This site on the Tox-REase-7 domain-containing protein from Tsukamurella spumae poses a mixed chemical problem. Much of it is helix surface rich in alanine, which offers few groups to hydrogen-bond with, while tyrosine, arginine, glutamine and exposed loop backbone bring polar groups that need partners or water.

Target sequence: MWLAASDLNPVMHSRSGRAGKTLAQIQRNNAAGLEGANWLARNQYPGAIVDKAKFEIPGLGGRRVDILTQNLTAIEVKTGETAYASVRDQVAKDAILNQGAVQGVRSVEWVFMKSVFTGKGGPDQALINALNAAGIPWKVI

Starting design, a 68-residue minibinder: MPSDLSPEEFVDRALRVAIAIAEHERETADDPDLPEPLPGLPAPRTDEELLRFAFGRLDLSVRAYRAQ

Predicted starting complex, target first:
Amino acid sequence: MWLAASDLNPVMHSRSGRAGKTLAQIQRNNAAGLEGANWLARNQYPGAIVDKAKFEIPGLGGRRVDILTQNLTAIEVKTGETAYASVRDQVAKDAILNQGAVQGVRSVEWVFMKSVFTGKGGPDQALINALNAAGIPWKVI
Amino acid sequence: MPSDLSPEEFVDRALRVAIAIAEHERETADDPDLPEPLPGLPAPRTDEELLRFAFGRLDLSVRAYRAQ
């Protein structure tokens, strides 16, 4: 969903090098996560499904993935600093998706985007260890 | 697409992952503010608990594989 630039924040009238929005506005809104996923899909994964692919994992429930590529890679996109405690259930589900055990997904990746507002982003060490244990590749961009 | 591994290959690979995850959860077991890692599978502290956790995780993976 796009937003009228002038109606959300007085500072939106200033230009910060992005058309129509400040970087600070992107980081404040829930739309910032979707906007990051949309940007990543548009720039690196032509033809990917964004924010709509959902899978059921017996015993654990449903998992909606941020990006599903044409090669059936599910990509989780996190903006800013991410602690394992906050995403533990997502990692547990994605560990099963990453095994190819659920129809429609062959593997999983996690992408951490730095906040352009704070310059900070990425997984904490516990999350790194969990993703590595699950064999889920991850990167910071 | 469903996994293209044979059932035996899938179980072997899934077991190795389940053990690695269980070892990681044992390393976090001392954090009193974290909830259970999975429903009915408390964070393991002993080798016996580690194996129980790993087989619990393996069961979830196998259930998903069979449902395909």
């Amino acid at each position: 969903m796009w937003l009228a630039a002038s109606d959300l924040n007085p500072v939106m009238h200033s230009r910060s090098g992005r058309a129509g929005k400040t970087l600070a506005q992107i980081q404040r809104n829930n739309a910032a996560g979707l906007e990051g996923a949309n940007w990543l899909a548009r720039n690196q994964y032509p033809g990917a499904i964004v924010d709509k692919a959902k899978f059921e994992i017996p015993g654990l429930g449903g998992r909606r993935v941020d990006i599903l590529t044409q090669n059936l890679t599910a990509i989780e996109v996190k903006t800013g600093e991410t602690a394992y405690a906050s995403v533990r259930d997502q990692v547990a589900k994605d560990a099963i998706l990453n095994q190819g055990a659920v129809q429609g997904v062959r593997s999983v990746e996690w992408v951490f985007m730095k906040s352009v507002f704070t310059g900070k982003g990425g997984p904490d060490q516990a999350l790194i260890n969990a993703l590595n244990a699950a064999g889920i590749p991850w990167k910071v961009i | 697409m469903p996994s293209d591994l044979s059932p035996e290959e899938f179980v072997d690979r899934a077991l190795r992952v389940a053990i690695a995850i269980a070892e990681h959860e044992r390393e976090t077991a001392d954090d009193p503010d974290l909830p259970e890692p999975l429903p009915g599978l408390p964070a393991p502290r002993t080798d016996e608990e580690l194996l129980r956790f790993a087989f619990g995780r393996l069961d979830l993976s196998v259930r998903a594989y069979r449902a395909q």

Every structure and outcome here was computed, and none was confirmed by experiment.

The starting design, the initial lead, reached the target with two helices, the loop between them and both chain ends. Each mutant was made from the current lead and compared with it.

Relative to the starting design, A14K with E36H made a far poorer predicted binder. The binder's Ala14, on the first helix, had only grazed target Gln99, and its loop residue Glu36 had grazed target Arg88. The mutant could not be placed reliably. A long lysine may have lacked room, or the loss of an acid near arginine may have mattered.

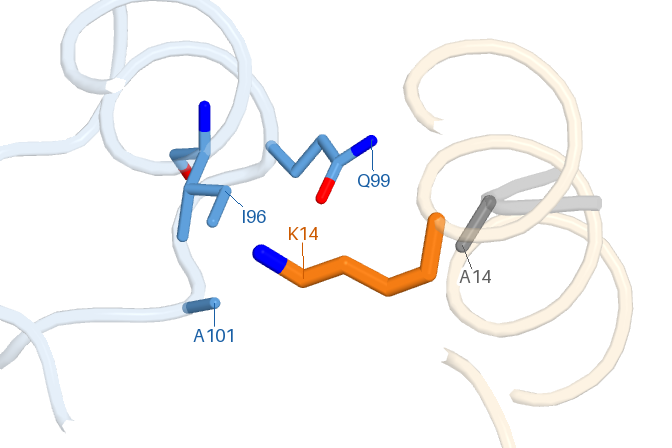
A14K laid onto the earlier pose near target Ile96, Gln99 and Ala101, with the old side chain gray, the new one orange and target residues blue. These views use one predicted model apiece and draw its polar contacts as dashes; only those that persist from model to model count as bonds in the text.

E25R with A67I signalled a large possible loss of affinity. Glu25, on the binder's first helix, had hydrogen-bonded to target Tyr84 and formed a salt bridge with Arg88, whereas Ala67, on the second helix, had hardly reached target Pro58. No dependable complex emerged. Removing the carboxylate that served both partners seemed the likelier cause.

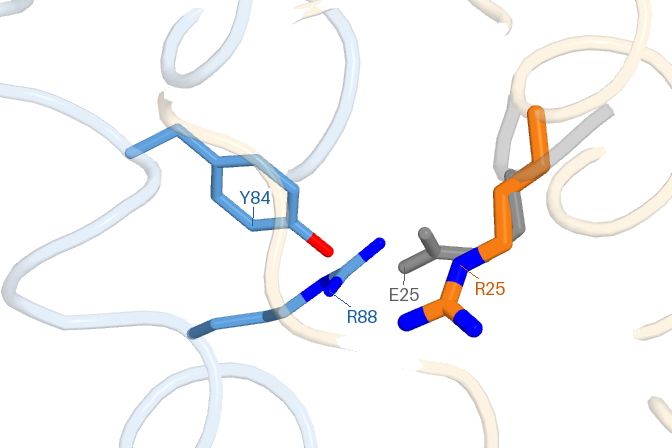
E25R laid onto the earlier pose beside target Tyr84 and Arg88.

F10Y alone lowered predicted binding sharply. The binder's Phe10, on the first helix, had rested against target Gln99 and Ala101, and with tyrosine the binding mode became uncertain. Only a hydroxyl was added, which suggested a close fit with little room for a polar tip.

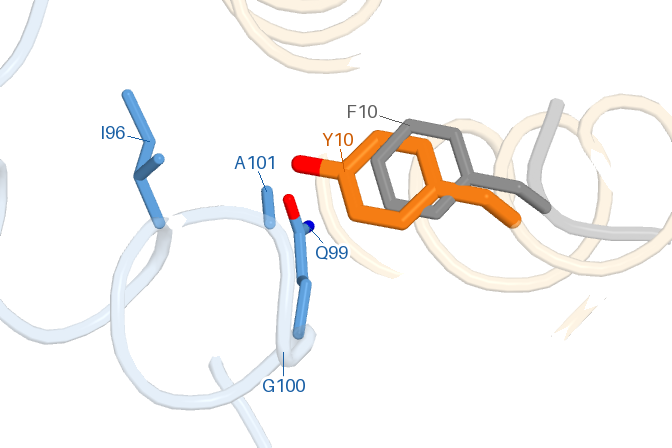
F10Y laid onto the earlier pose near target Gln99, Gly100 and Ala101.

The mutant carrying P37E and L38W performed far worse than the current lead in the prediction. In the binder's loop, Pro37 had lain against target Arg88, and Leu38 had brushed target Leu60 and Ala92. Glutamate might have paired with the arginine, but no convincing arrangement was found. Tryptophan's bulk or a looser backbone could have been responsible.

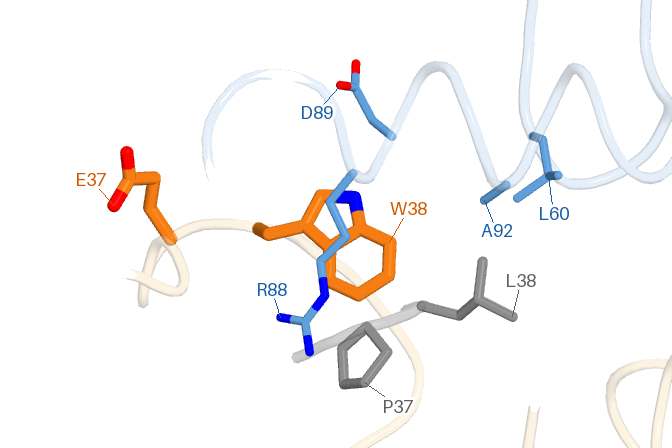
P37E and L38W laid onto the earlier pose near target Leu60, Arg88 and Ala92.

The R57V and A64Y mutant was predicted to bind much more weakly. On the binder's second helix, Arg57 had hydrogen-bonded to the backbone of target Ala92, and Ala64 had nestled against target Pro58 and Ala101. The mutant's placement was unreliable. Valine may have been too short to reach the target, or tyrosine too large for a space that suited a methyl group.

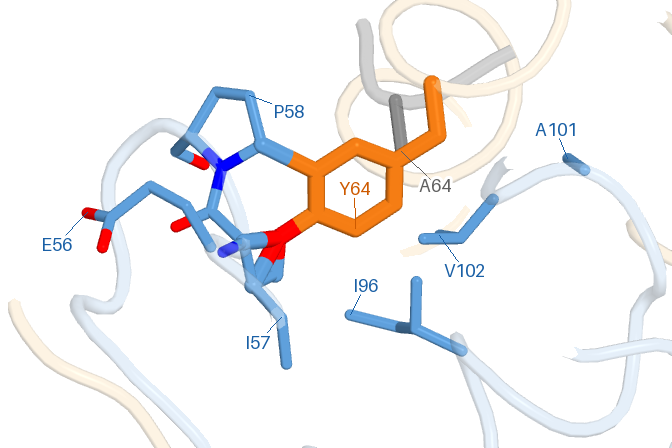
A64Y beside target Pro58, Ala101 and Val102.

With S3A and E25Q, the modelled interaction suffered badly. The binder's Ser3, near the chain's start, had met target Gly100 through packing and a backbone hydrogen bond, which alanine could in principle keep. Glutamine preserved Glu25's shape but removed its charge. No clear pose remained, and the lost salt bridge was the more plausible reason.

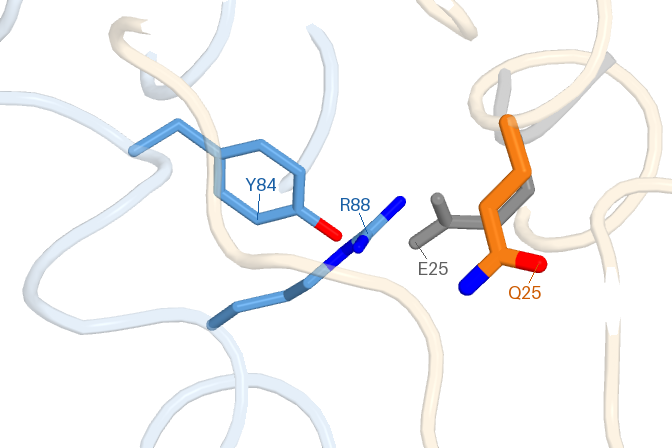
E25Q laid onto the earlier pose beside target Tyr84 and Arg88.

F10L made the design a much poorer predicted binder, with no trustworthy complex. Leucine kept the position hydrophobic but lacked the reach and flat face that Phe10 had presented to target Gln99 and Ala101. Together with the tyrosine result, this suggested a preference for an unsubstituted aromatic ring.

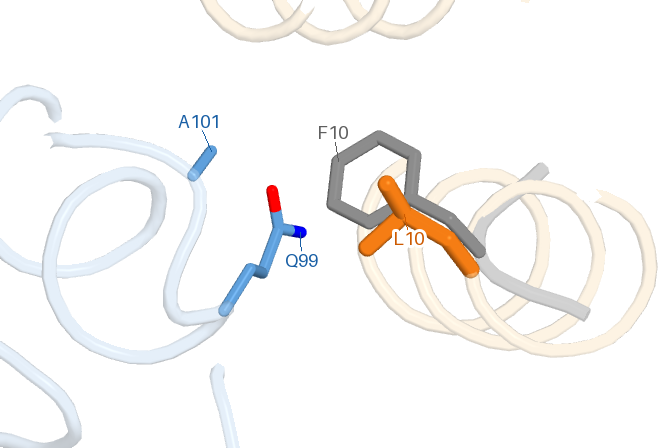
F10L laid onto the earlier pose beside target Gln99 and Ala101.

D4W with R13L pointed to a steep drop in expected affinity, and the pose became unresolved. The binder's Asp4, near the chain's start, had only skimmed target Arg106, and Arg13, on the first helix, had no consistent target partner. Both changes traded charge for hydrophobic surface, but the contacts did not explain the result.

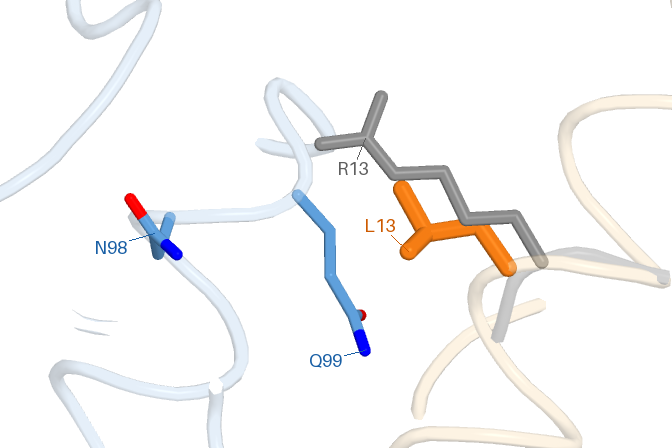
R13L laid onto the earlier pose near target Asn98 and Gln99.

R57F raised predicted binding. The binder gave up arginine's hydrogen bond to the backbone of target Ala92, and the new ring lay against Ala92 and Ile96. The binder's Leu38 also settled onto Ala92, and its Pro39 onto target Leu60. This nonpolar patch apparently favored broad hydrophobic cover, which valine would have been too small to supply. The mutant became the current lead.

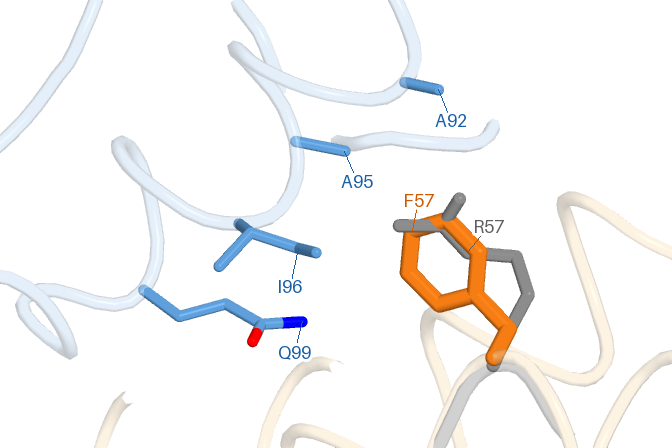
R57F against target Ala92, Ala95, Ile96 and Gln99.

The mutant with P35G and P37Q outperformed the current lead in the prediction. The binder's Pro35 had made a backbone hydrogen bond to target Arg88 and Pro37 had packed against it, but their replacements made only glancing contact. Instead, the backbone of binder Glu36 bonded to Arg88 and binder Leu34 reached target Tyr84, although Leu38 left target Leu60. A more flexible loop may have seated itself better. Both changes were carried forward.

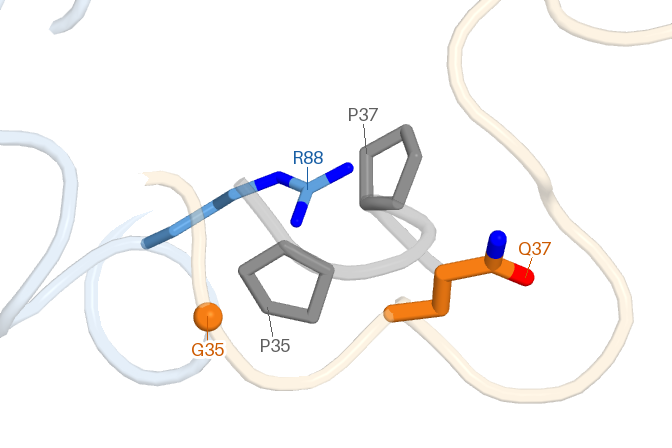
P35G and P37Q beside target Arg88.

The S61H and A64F mutant was predicted to bind far less well and had no reliable placement. On the binder's second helix, Ser61 had hydrogen-bonded to target Gln99, and Ala64 had sat against Ala101. Both small side chains became rings, plausibly crowding the helix away. Ala64 had now fared badly with two aromatics, though neither was tried alone.

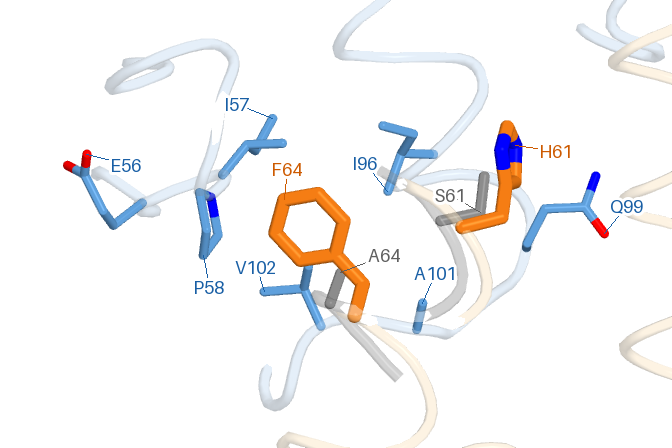
S61H and A64F near target Pro58, Ile96, Gln99 and Ala101.

With E25S and D33E, the computed interaction deteriorated greatly. This mutant retained a pose, in which the binder's Ser25 scarcely reached target Tyr84 and Arg88, losing both the hydrogen bond and the salt bridge. Loop position 33 remained marginal to target Ala85, and binder Leu38 replaced Pro39 against target Leu60. The missing carboxylate at 25 offered the clearest explanation.

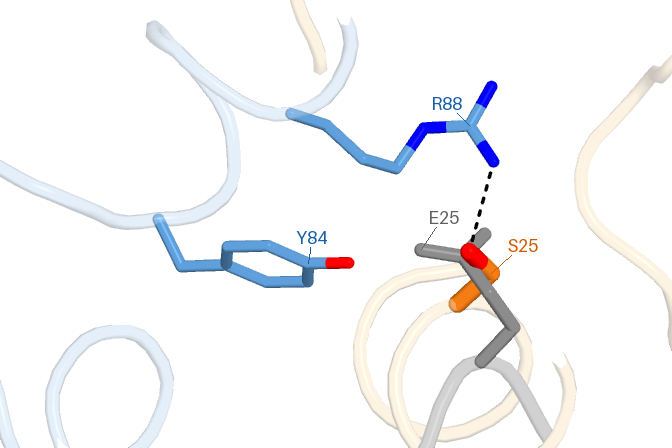
E25S beside target Tyr84 and Arg88.

I21L gave a roughly equivalent predicted binder and was not kept. The binder's Ile21, on the first helix, had packed against target Ala134, while leucine lightly touched Ala95, Ala130, Ala133 and Ala134. This alanine surface seemed to accept either branching pattern in a hydrophobic side chain of that size.

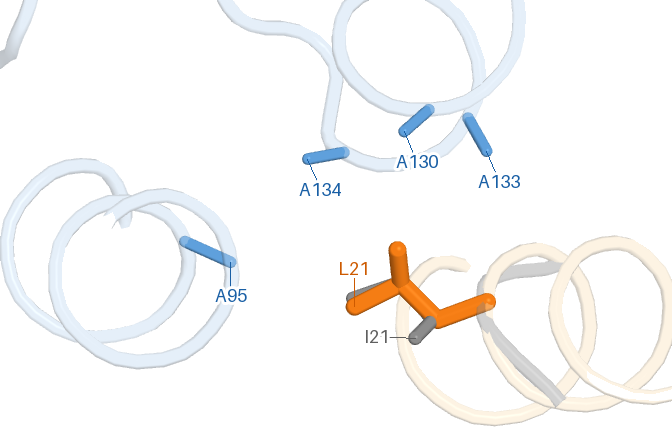
I21L among target Ala95, Ala130, Ala133 and Ala134.

A14K, this time alone, signalled a large loss of predicted affinity and again left the pose uncertain. Although the binder's Ala14 had only grazed target Gln99, this change was sufficient without E36H. A faint contact evidently did not mean there was room for a long, charged side chain.

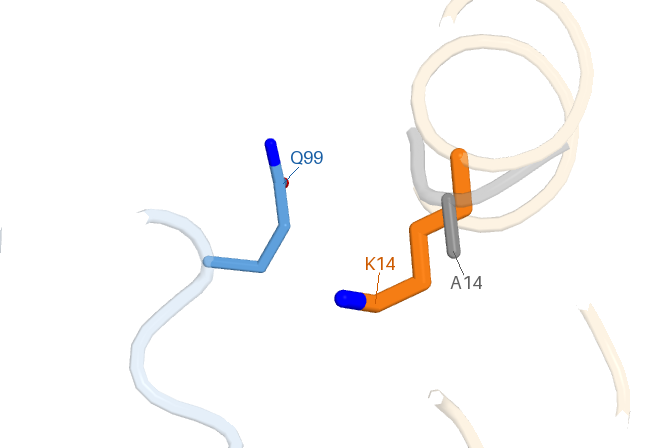
A14K beside target Gln99.

T28V with Q37P strengthened predicted binding. On the binder's first helix, Thr28 had hardly met target Tyr84, whereas Val28 packed against it. Exchanging a hydroxyl for a methyl plausibly suited the aromatic ring, and binder Ile21 also regained contact with target Ala133. The restored Pro37 only brushed target Arg88 but may have steadied the loop, so neither change earned sole credit. This mutant became the current lead.

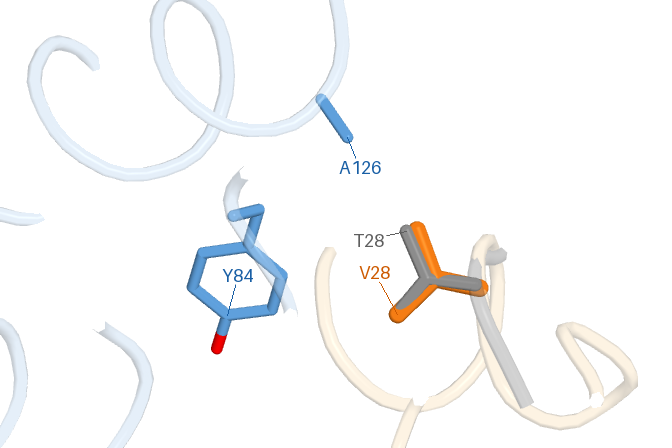
T28V near target Tyr84 and Ala126.

The M1K and E36R mutant performed on par with the current lead in the prediction and was set aside. The binder's Met1 had lain against target Arg106, while lysine merely brushed Gln103. Arg36 kept the hydrogen bond to target Arg88, presumably because it came from the backbone. Binder Ser3 gained packing on target Gly100, but Gln68 lost its bond to that residue and Val17 left target Ala134.

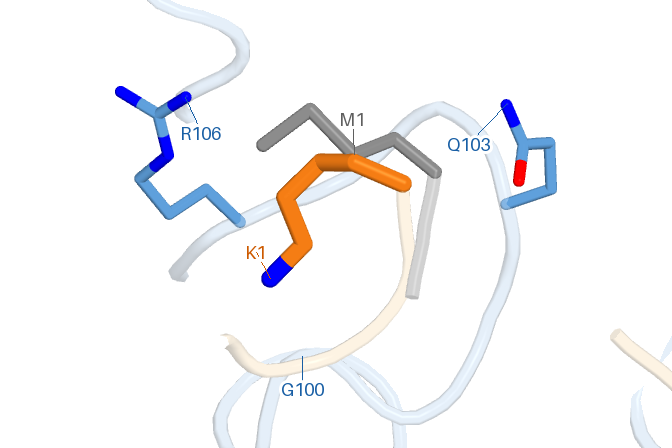
M1K near target Gly100, Gln103 and Arg106.

The L34K and P37A mutant was predicted to bind worse. The binder's Leu34 had covered target Tyr84, Ala85 and Arg88, and lysine instead put a positive charge close to that arginine. Position 37 stayed peripheral, while binder Val17 and Ile21 lost contact with target Ala134 and Ala133, respectively. Repulsion and lost hydrophobic cover were the likely causes.

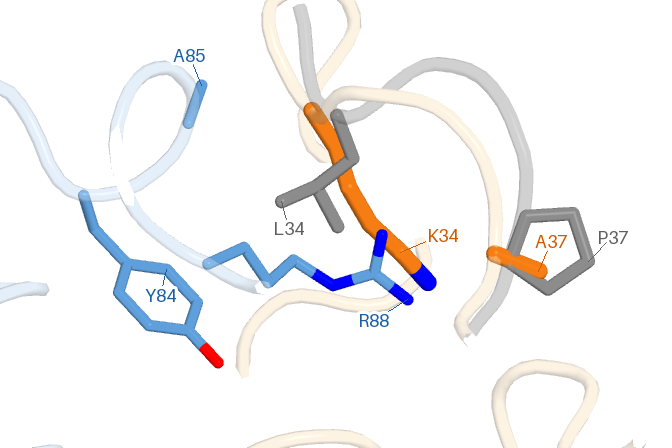
L34K and P37A near target Tyr84, Ala85 and Arg88.

With E25N and L34M, the modelled interaction suffered heavily, and no credible pose remained. Asparagine was shorter than the binder's Glu25 and could not form a salt bridge with target Arg88. Methionine kept position 34 hydrophobic, so it seemed the milder change, although its share was unknown.

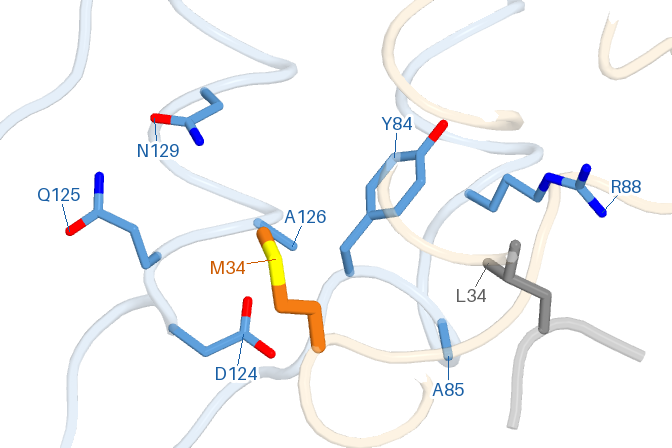
L34M laid onto the earlier pose near target Tyr84, Ala85 and Arg88.

I21A with E25Q made a far poorer predicted binder that could not be placed with confidence. Alanine removed most of the side chain that had covered target Ala133 and Ala134, and glutamine again removed the charge facing target Arg88. Every mutant lacking the binder's Glu25 had fared much worse, though each also carried a second change.

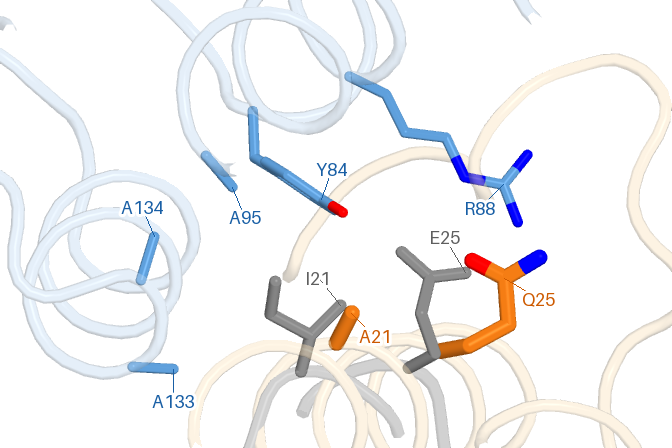
I21A and E25Q laid onto the earlier pose near target Tyr84, Arg88, Ala133 and Ala134.

The best design overall carried T28V, P35G and R57F, with position 37 back at proline. It was predicted to bind far better than the start, through a confidently modelled interface.

Final design: MPSDLSPEEFVDRALRVAIAIAEHEREVADDPDLGEPLPGLPAPRTDEELLRFAFGFLDLSVRAYRAQ

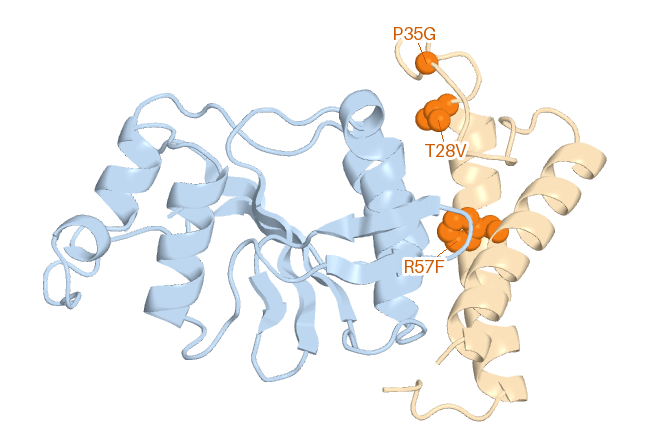
The final complex, with the target pale blue, the binder pale orange and side chains that differ from the start as orange spheres.

The predictions favored hydrophobic cover around a few polar anchors. Target Tyr84 and Arg88 were best served by glutamate at binder position 25, flanked by nonpolar Val28 and Leu34, with a loop whose backbone could reach the arginine. Target Ala92, Ala95 and Ile96 suited phenylalanine at binder position 57, and Gln99 and Ala101 suited phenylalanine at 10. The target's alanine surface around Ala133 and Ala134 accepted isoleucine or leucine at binder position 21. The best design also kept hydrogen bonds from Ser61 to target Gln99 and from His24, Ser3 and Gln68 to the target's backbone.

On the binder, the predictions argued most directly against tyrosine or leucine at 10 and lysine at 14. On the weaker evidence of paired changes, they also disfavored losing the acid at 25, placing a positive charge at 34, and putting bulky rings at 38, 61 or 64.